Antibody Fv variants against the protein O27280

Target sequence (UniProt O27280): MDSMNVPEVLEIKRIVEESESVKTFIFSWDFRREVRPGQFVMVWDFRDEKPMSVSLIDPVRSEIGISIRRVGEFTDRVHGLSEGDLLGIRGPYGRGFELMGRDILLVGGGIGMAPLAALADEATARGMRVDALVAARTADELLFLDRLEAAGVNISTCTDDGSCGFKGFAHERLLTLEENHDMAAVCGPEPMMFQVMRILDERDVPAQLSLERYMKCAVGICGQCCLDDTGFRVCAEGPVFWSQELSRVREFGRYRRDPAGRRVPW

Starting Fv sequence: VH: QVQLVQSGAEVKKPGSSVKVSCKASGGTFMTRGISWVRQAPGQGLEWMGRIIPKTGRARYAQKFQGRVTITADKSTSTAYMELSSLRSEDTAVYYCARDDQYEGNFDPWGQGTAVTVSS VL: DIQMTQSPSSLSASVGDRVTITCRASQSIWDYLSWYQQKPGKAPKLLIYAASSLQSGVPSRFSGSGSGTDFTLTITSLQPEDFATYYCQQFDYDPRTFGQGTKVEIK

This is the structural model for those sequences.
Amino acid sequence: MDSMNVPEVLEIKRIVEESESVKTFIFSWDFRREVRPGQFVMVWDFRDEKPMSVSLIDPVRSEIGISIRRVGEFTDRVHGLSEGDLLGIRGPYGRGFELMGRDILLVGGGIGMAPLAALADEATARGMRVDALVAARTADELLFLDRLEAAGVNISTCTDDGSCGFKGFAHERLLTLEENHDMAAVCGPEPMMFQVMRILDERDVPAQLSLERYMKCAVGICGQCCLDDTGFRVCAEGPVFWSQELSRVREFGRYRRDPAGRRVPW
Amino acid sequence: QVQLVQSGAEVKKPGSSVKVSCKASGGTFMTRGISWVRQAPGQGLEWMGRIIPKTGRARYAQKFQGRVTITADKSTSTAYMELSSLRSEDTAVYYCARDDQYEGNFDPWGQGTAVTVSS
Amino acid sequence: DIQMTQSPSSLSASVGDRVTITCRASQSIWDYLSWYQQKPGKAPKLLIYAASSLQSGVPSRFSGSGSGTDFTLTITSLQPEDFATYYCQQFDYDPRTFGQGTKVEIK
Repeated sequence: MDSMNVPEVLEIKRIVEESESVKTFIFSWDFRREVRPGQFVMVWDFRDEKPMSVSLIDPVRSEIGISIRRVGEFTDRVHGLSEGDLLGIRGPYGRGFELMGRDILLVGGGIGMAPLAALADEATARGMRVDALVAARTADELLFLDRLEAAGVNISTCTDDGSCGFKGFAHERLLTLEENHDMAAVCGPEPMMFQVMRILDERDVPAQLSLERYMKCAVGICGQCCLDDTGFRVCAEGPVFWSQELSRVREFGRYRRDPAGRRVPW
Repeated sequence: QVQLVQSGAEVKKPGSSVKVSCKASGGTFMTRGISWVRQAPGQGLEWMGRIIPKTGRARYAQKFQGRVTITADKSTSTAYMELSSLRSEDTAVYYCARDDQYEGNFDPWGQGTAVTVSS
Repeated sequence: DIQMTQSPSSLSASVGDRVTITCRASQSIWDYLSWYQQKPGKAPKLLIYAASSLQSGVPSRFSGSGSGTDFTLTITSLQPEDFATYYCQQFDYDPRTFGQGTKVEIK
């Protein structure tokens, strides 16, 4: 176990503006440290450290990309950086997605499309047929459409406000799509993932879902990322879980915890 | 297949302005950039600036700062380049090109718009 | 600004010749370099991106190499349709800049 990993200070090679609120930061990466879609890294700005999903895995060019949504002080500071600036990266950590069969469905909401974009690249490279349902609140927040199209992914979109594609939630759009996939991979807001998981379970489509929880150590020691009921540590046993693993977790999709640890409804 | 179609040739007097359009069809306009590159007769290629239509953010080469304005209309998938205070040395073919943020290449290019500035 | 210097400015060669065009950046640009071909009266056409990646539909006689500051475009067996002007372009830093061009003439 590499619990002794320290951040490697890396230069930002390139910044891609994915939306007004999302940027992808590209770094050189030594692939002796393998990275799998669905794993995460801890990004250190020399003040704070936060988990971020890897959205680009390119062993040929020796690059990784990390997509970051501006949501607070840490991400505001990172969004203010330029090519040539430095960040610390440690990892990767966690369990990634496992591909099976020939046909995969991706369901992503907002920044949740980041790990799914990496998975789409791997799936298409294996010759799989990839369908993606890309969801957001508005058209401006739909992510990675150009990249998915270039990879040969069959894209469906939905937006809460109807500004692009189907007007409504991802699970509502899913009901109108083909039901025959060998597996699905899901990442996005937890209420969306819960509703999507229920539909996929009813269709007997094996599903893997990527969860987000507060993380500190990222190696399973501190317990900050634990799920209620099972004690699964998102950083060690996840962040990617099979739907049957999550079916035993009453917390999933039903409530969250505020910074004081109180249950609050979604 | 993305295509970029530009507005037609223009003849302008010194001191006036020109606005060239670049309409994208057959692909995703939102996250790719649109760059503007000009080529004076018998000369090389000169980058003027770019816009990211999704964010509305534009950047300009220093040489054109203050004279060029690049905008995008997401509803029509059209980018515009307006160059003001025209001089005879602004006589050139003006190209738009799709700017891939990941690979940084220009592909495809529009057909070009000839702008002649003469008194 | 990053200056891109191409060599030579022009050259003449026979069909079947190996042609080499170089491009030097004033500072390291990693592999963030593209090569374009332009024929008279036409828009430029992308040949090579990321220093060495061949664009779809471009004949395999074209190749690119280099990283950092020194880059090369090679045509291994010059054909009559390769008469054109070739440009390198960096995209590491704005403003994006082009080399001054290399005109290739067929003898």

The target site combines strand residues, including K13 to S19, I26, L56 and E63, with helical residues around D140 and D146 and a loop bearing R61. It is largely acidic, with a hydrophobic patch and a basic side at K13, R14 and R61.

Binder residues are marked VH or VL, and unmarked residues are the target's. Numbering is sequential along each chain rather than by an antibody scheme. All structures and binding changes here are computed predictions, not measurements.

1. What does VH T55Q/VL D31H do to the starting design? VH T55 rests against S19, while VL D31 forms a salt bridge with R61 but lies near the like-charged E63.

Result: Predicted affinity falls sharply, and the start remains the current lead. The complex cannot be modelled reliably. Losing the salt bridge may contribute, but neither replacement can be singled out.

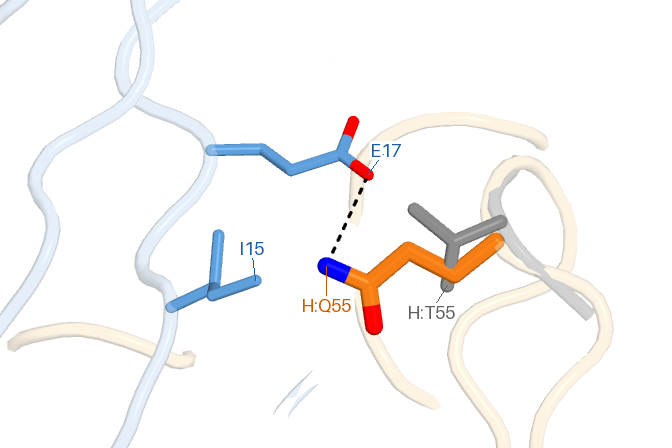
VH T55Q near I15 and E17, with the old binder laid onto the new pose, the old side chain gray, the new one orange and target residues blue. The close-ups each come from a single predicted structure, whose polar contacts are dashed; the text follows the consensus of the predictions, so the two can differ.

2. How does VH R32Y/VL D31Y fare? VH R32, in CDR-H1, holds D146 through packing, a salt bridge and a backbone hydrogen bond, while VL D31, in CDR-L1, pairs with R61.

Result: This candidate is predicted to bind more tightly and becomes the current lead. VH Y32 lies against D146, and VL Y31 touches R61 and hydrogen-bonds to E63. Elsewhere, VH R59 gains a salt bridge with E83. New contacts and less repulsion near E63 may outweigh the two lost salt bridges.

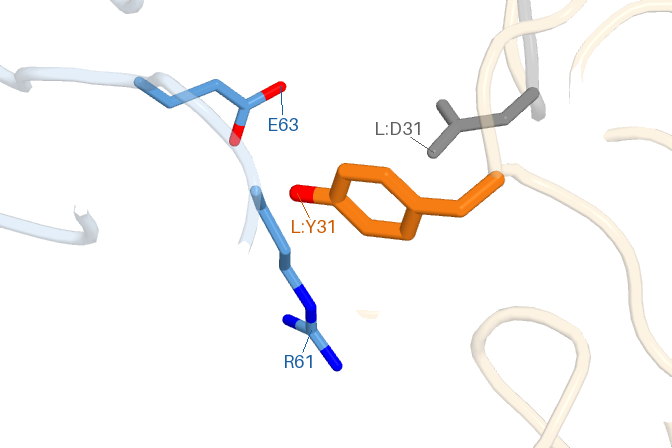
VL D31Y beside R61 and E63.

3. What follows from VH K54P? This CDR-H2 lysine hydrogen-bonds to the backbone of E18 and L142 and contacts S19 and D140.

Result: The replacement is expected to reduce affinity greatly and is dropped. No trustworthy pose emerges, but proline cannot donate those hydrogen bonds and may also distort the loop.

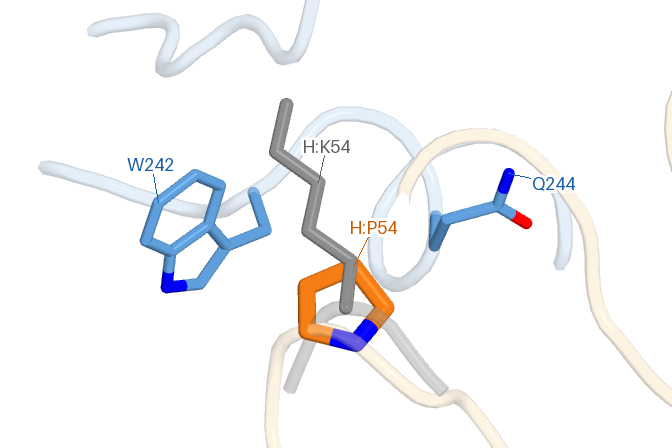
VH K54P with W242 and Q244, the old binder laid onto the new pose.

4. What happens with VH Y32R/VL Y32F? VH Y32 lies against D146, while VL Y32 touches K13 and E63 and hydrogen-bonds to the latter.

Result: Predicted affinity decreases steeply, so both tyrosines stay. The binding geometry is uncertain. Phenylalanine lacks the hydroxyl for bonding to E63, though its effect cannot be separated from the arginine's.

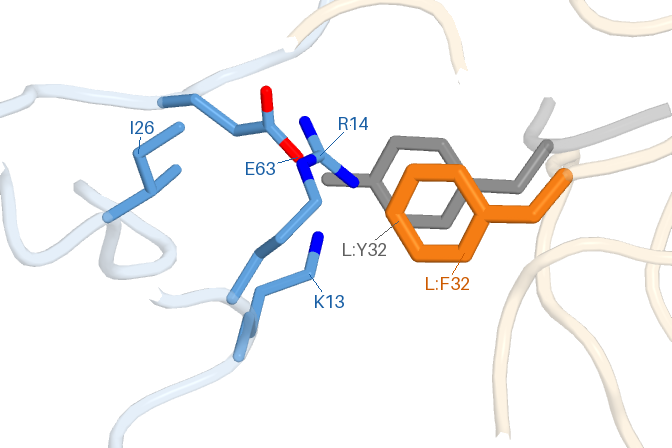
VL Y32F among K13, R14, I26 and E63.

5. How does VH Y32R/VL Y31M compare? VH Y32 contacts D146, and VL Y31 spans R61 and E63, with a hydrogen bond to E63.

Result: The pair is predicted to weaken binding severely and is set aside. Again there is no dependable structure. This candidate shares VH Y32R with the previous one, which casts suspicion on the arginine, but each also removes a VL hydroxyl.

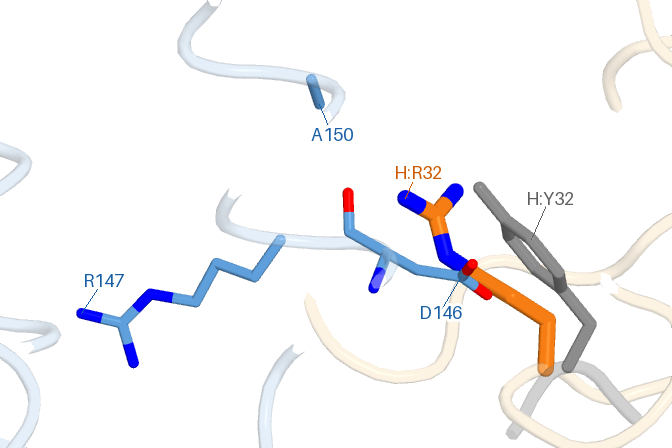
VH Y32R with D146, R147 and A150.

6. What is the effect of VH K54R? The lysine sits against S19 and D140 and reaches the backbone of E18 and L142.

Result: Predicted affinity rises, and VH R54 joins the current lead. It keeps those contacts and adds hydrogen bonds to the backbone of A139 and D140. Its broad guanidinium group probably satisfies more carbonyls than lysine's single amine can.

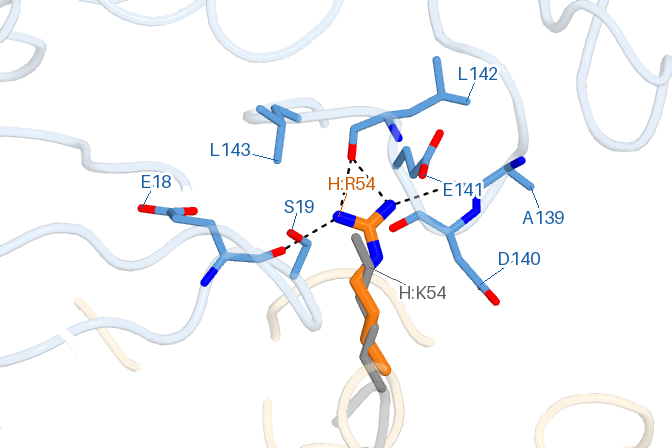
VH K54R with E18, S19 and A139 to L143.

7. What does VH Y32V change? The tyrosine rests on D146.

Result: This candidate is predicted to bind more weakly and is not kept. Valine only grazes D146, and VH M30 and VH T31 lose packing, although some contacts form elsewhere. The short, branched side chain seems too small to cover this surface.

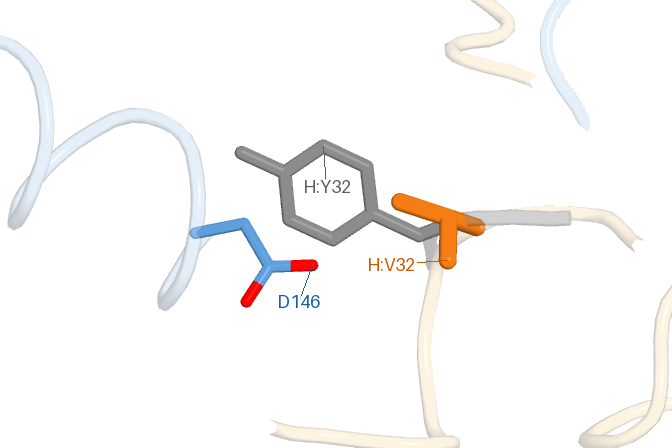
VH Y32V beside D146.

8. What comes of VL W30N? This CDR-L1 tryptophan leans on K13.

Result: The replacement is expected to enhance affinity and is carried forward. VL N30 touches R61 and hydrogen-bonds to its backbone. VL Y32 gains packing against E63, while VL Y31 lets go of that residue. A small polar group may suit the R61 loop better than a bulky ring suits K13.

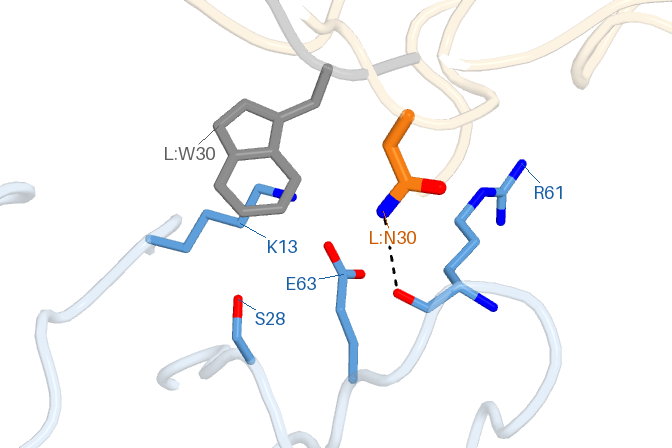
VL W30N with K13, S28, R61 and E63.

9. How does VH T28Y/VL Y31Q fare? VH T28 only brushes D146 and E149, and VL Y31 now lies against V60 and R61.

Result: Predicted affinity is about the same, and the current lead stands. VH Y28 contacts E149, while VL Q31 loses V60 but touches R61 and makes a backbone hydrogen bond to it. The replacements may each be neutral or may offset one another.

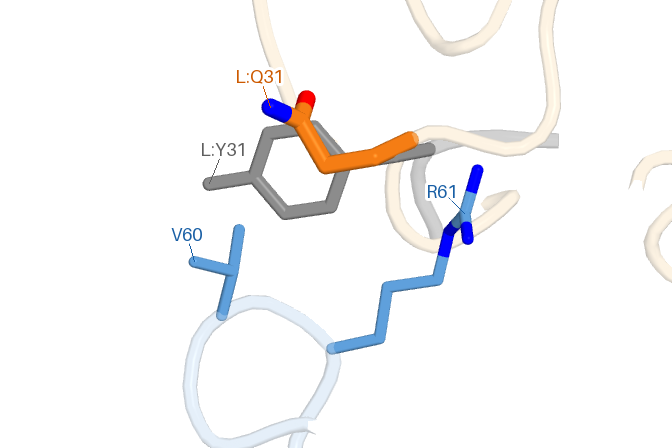
VL Y31Q beside V60 and R61.

10. What happens with VH R57K/VL F91D? VH R57, in CDR-H2, forms a salt bridge with E17 near the like-charged K23, and VL F91, in CDR-L3, rests against R14.

Result: Predicted affinity falls a long way, and neither replacement is kept. VH K57 preserves the arginine's contacts, but VL D91 hardly reaches R14 despite its opposite charge. Other CDR-H2 contacts with E17 and E83 disappear. An unpaired carboxylate or a shifted CDR-H2 could be responsible.

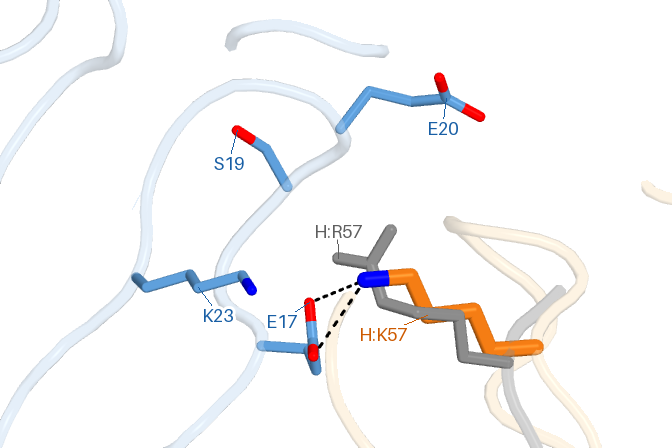
VH R57K with E17, S19, E20 and K23.

11. What does VH M30Y/VL F91S do? VH M30, in CDR-H1, makes scant contact with L145 and D146, while VL F91 lies against R14.

Result: The pair is predicted to strengthen binding and enters the current lead. VH Y30 covers L145 and D146, with a backbone hydrogen bond to D146. VL S91 and VL D92 both gain backbone hydrogen bonds to R14. Serine may let CDR-L3 settle around R14, but neither replacement is tested alone.

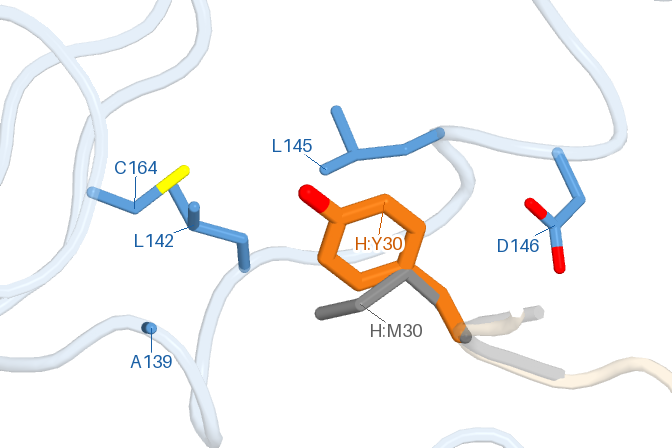
VH M30Y with A139, L142, L145, D146 and C164.

12. What follows from VH Y102V/VL Y31W? VH Y102, in CDR-H3, nestles among V16, I26, L56 and R147 and hydrogen-bonds to E18 and R147. VL Y31 contacts V60 and R61.

Result: The candidate is predicted to bind far more weakly, leaving the current lead in place. VH V102 makes only a backbone hydrogen bond to R14, and VL W31 touches only R61. Vacating the hydrophobic patch is the likeliest cause, though tryptophan may add to the loss.

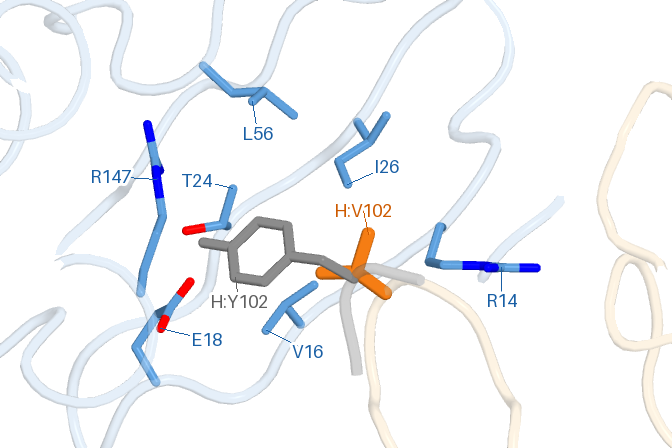
VH Y102V with R14, V16, E18, T24, I26, L56 and R147.

13. How does VH T55N/VH Y102Q compare? VH T55 hydrogen-bonds to E17 and touches S19, while VH Y102 occupies the hydrophobic patch.

Result: Predicted affinity decreases greatly, and the pair is dropped. VH N55 keeps the E17 bond but leaves S19, VH Q102 contacts only L56, and VH Y30 loses its hold on L145 and D146. Together with the previous candidate, this suggests that the VH Y102 side chain matters, although neither isolates it.

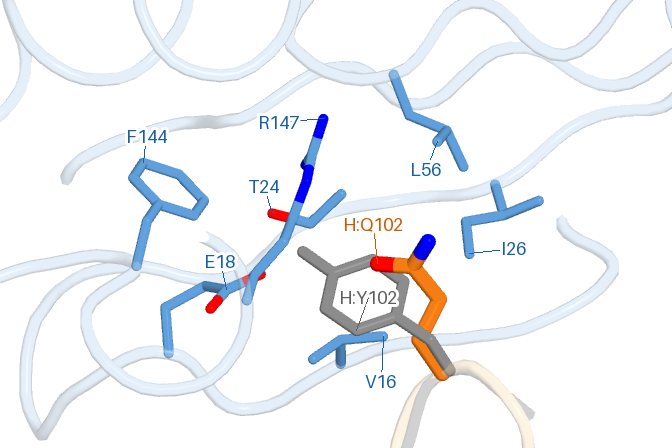
VH Y102Q with V16, E18, T24, I26, L56, F144 and R147.

14. What is the effect of VH Y30N? The tyrosine lies across L145 and D146 and makes a backbone hydrogen bond to D146.

Result: Predicted affinity is essentially unchanged, so VH Y30 stays. VH N30 gives up L145 but touches and hydrogen-bonds to D146, while VL S91 loses its bond to R14. A ring appears dispensable here, perhaps because the polar contact compensates.

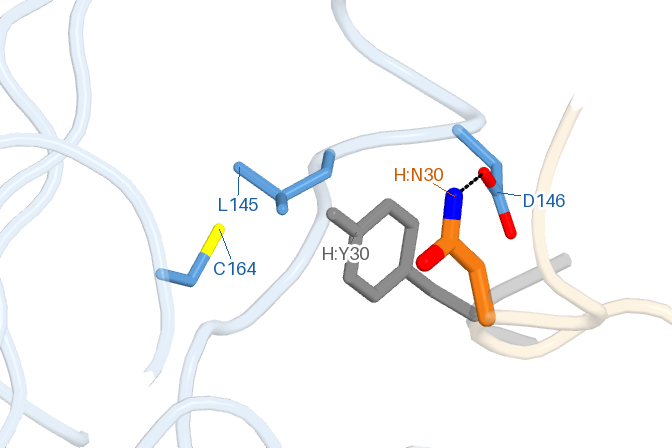
VH Y30N with L145, D146 and C164.

Candidate 11 is the best overall and is predicted to bind far more tightly than the start. It carries VH M30Y/R32Y/K54R and VL W30N/D31Y/F91S.

Final Fv sequence: VH: QVQLVQSGAEVKKPGSSVKVSCKASGGTFYTYGISWVRQAPGQGLEWMGRIIPRTGRARYAQKFQGRVTITADKSTSTAYMELSSLRSEDTAVYYCARDDQYEGNFDPWGQGTAVTVSS VL: DIQMTQSPSSLSASVGDRVTITCRASQSINYYLSWYQQKPGKAPKLLIYAASSLQSGVPSRFSGSGSGTDFTLTITSLQPEDFATYYCQQSDYDPRTFGQGTKVEIK

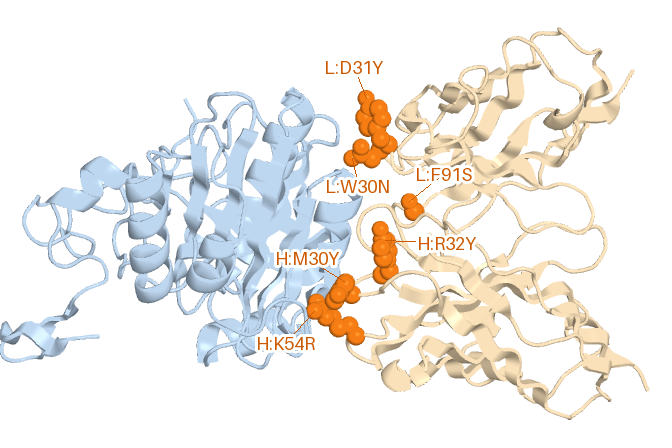
The whole final complex, with the target pale blue, the binder pale orange and side chains that differ from the start as orange spheres.

What does this target want from a binder? The predictions favor arginine at VH 54, donating hydrogen bonds to several backbone carbonyls, and tyrosine at VH 102, covering V16, I26 and L56 while bonding to E18 and R147. Against D146 they favor tyrosine at VH 32 and accept tyrosine or asparagine at VH 30. On the basic side they prefer a small polar asparagine at VL 30 for the R61 backbone. Tyrosines at VL 31 and VL 32 and serine at VL 91 also fit, on the evidence of paired replacements only.

The predictions argue against proline at VH 54 and valine at VH 32. Less certainly, they disfavor losing the ring at VH 102, restoring arginine at VH 32 and placing aspartate at VL 91. Close packing and well-placed hydrogen bonds appear to count for more than simply matching opposite charges.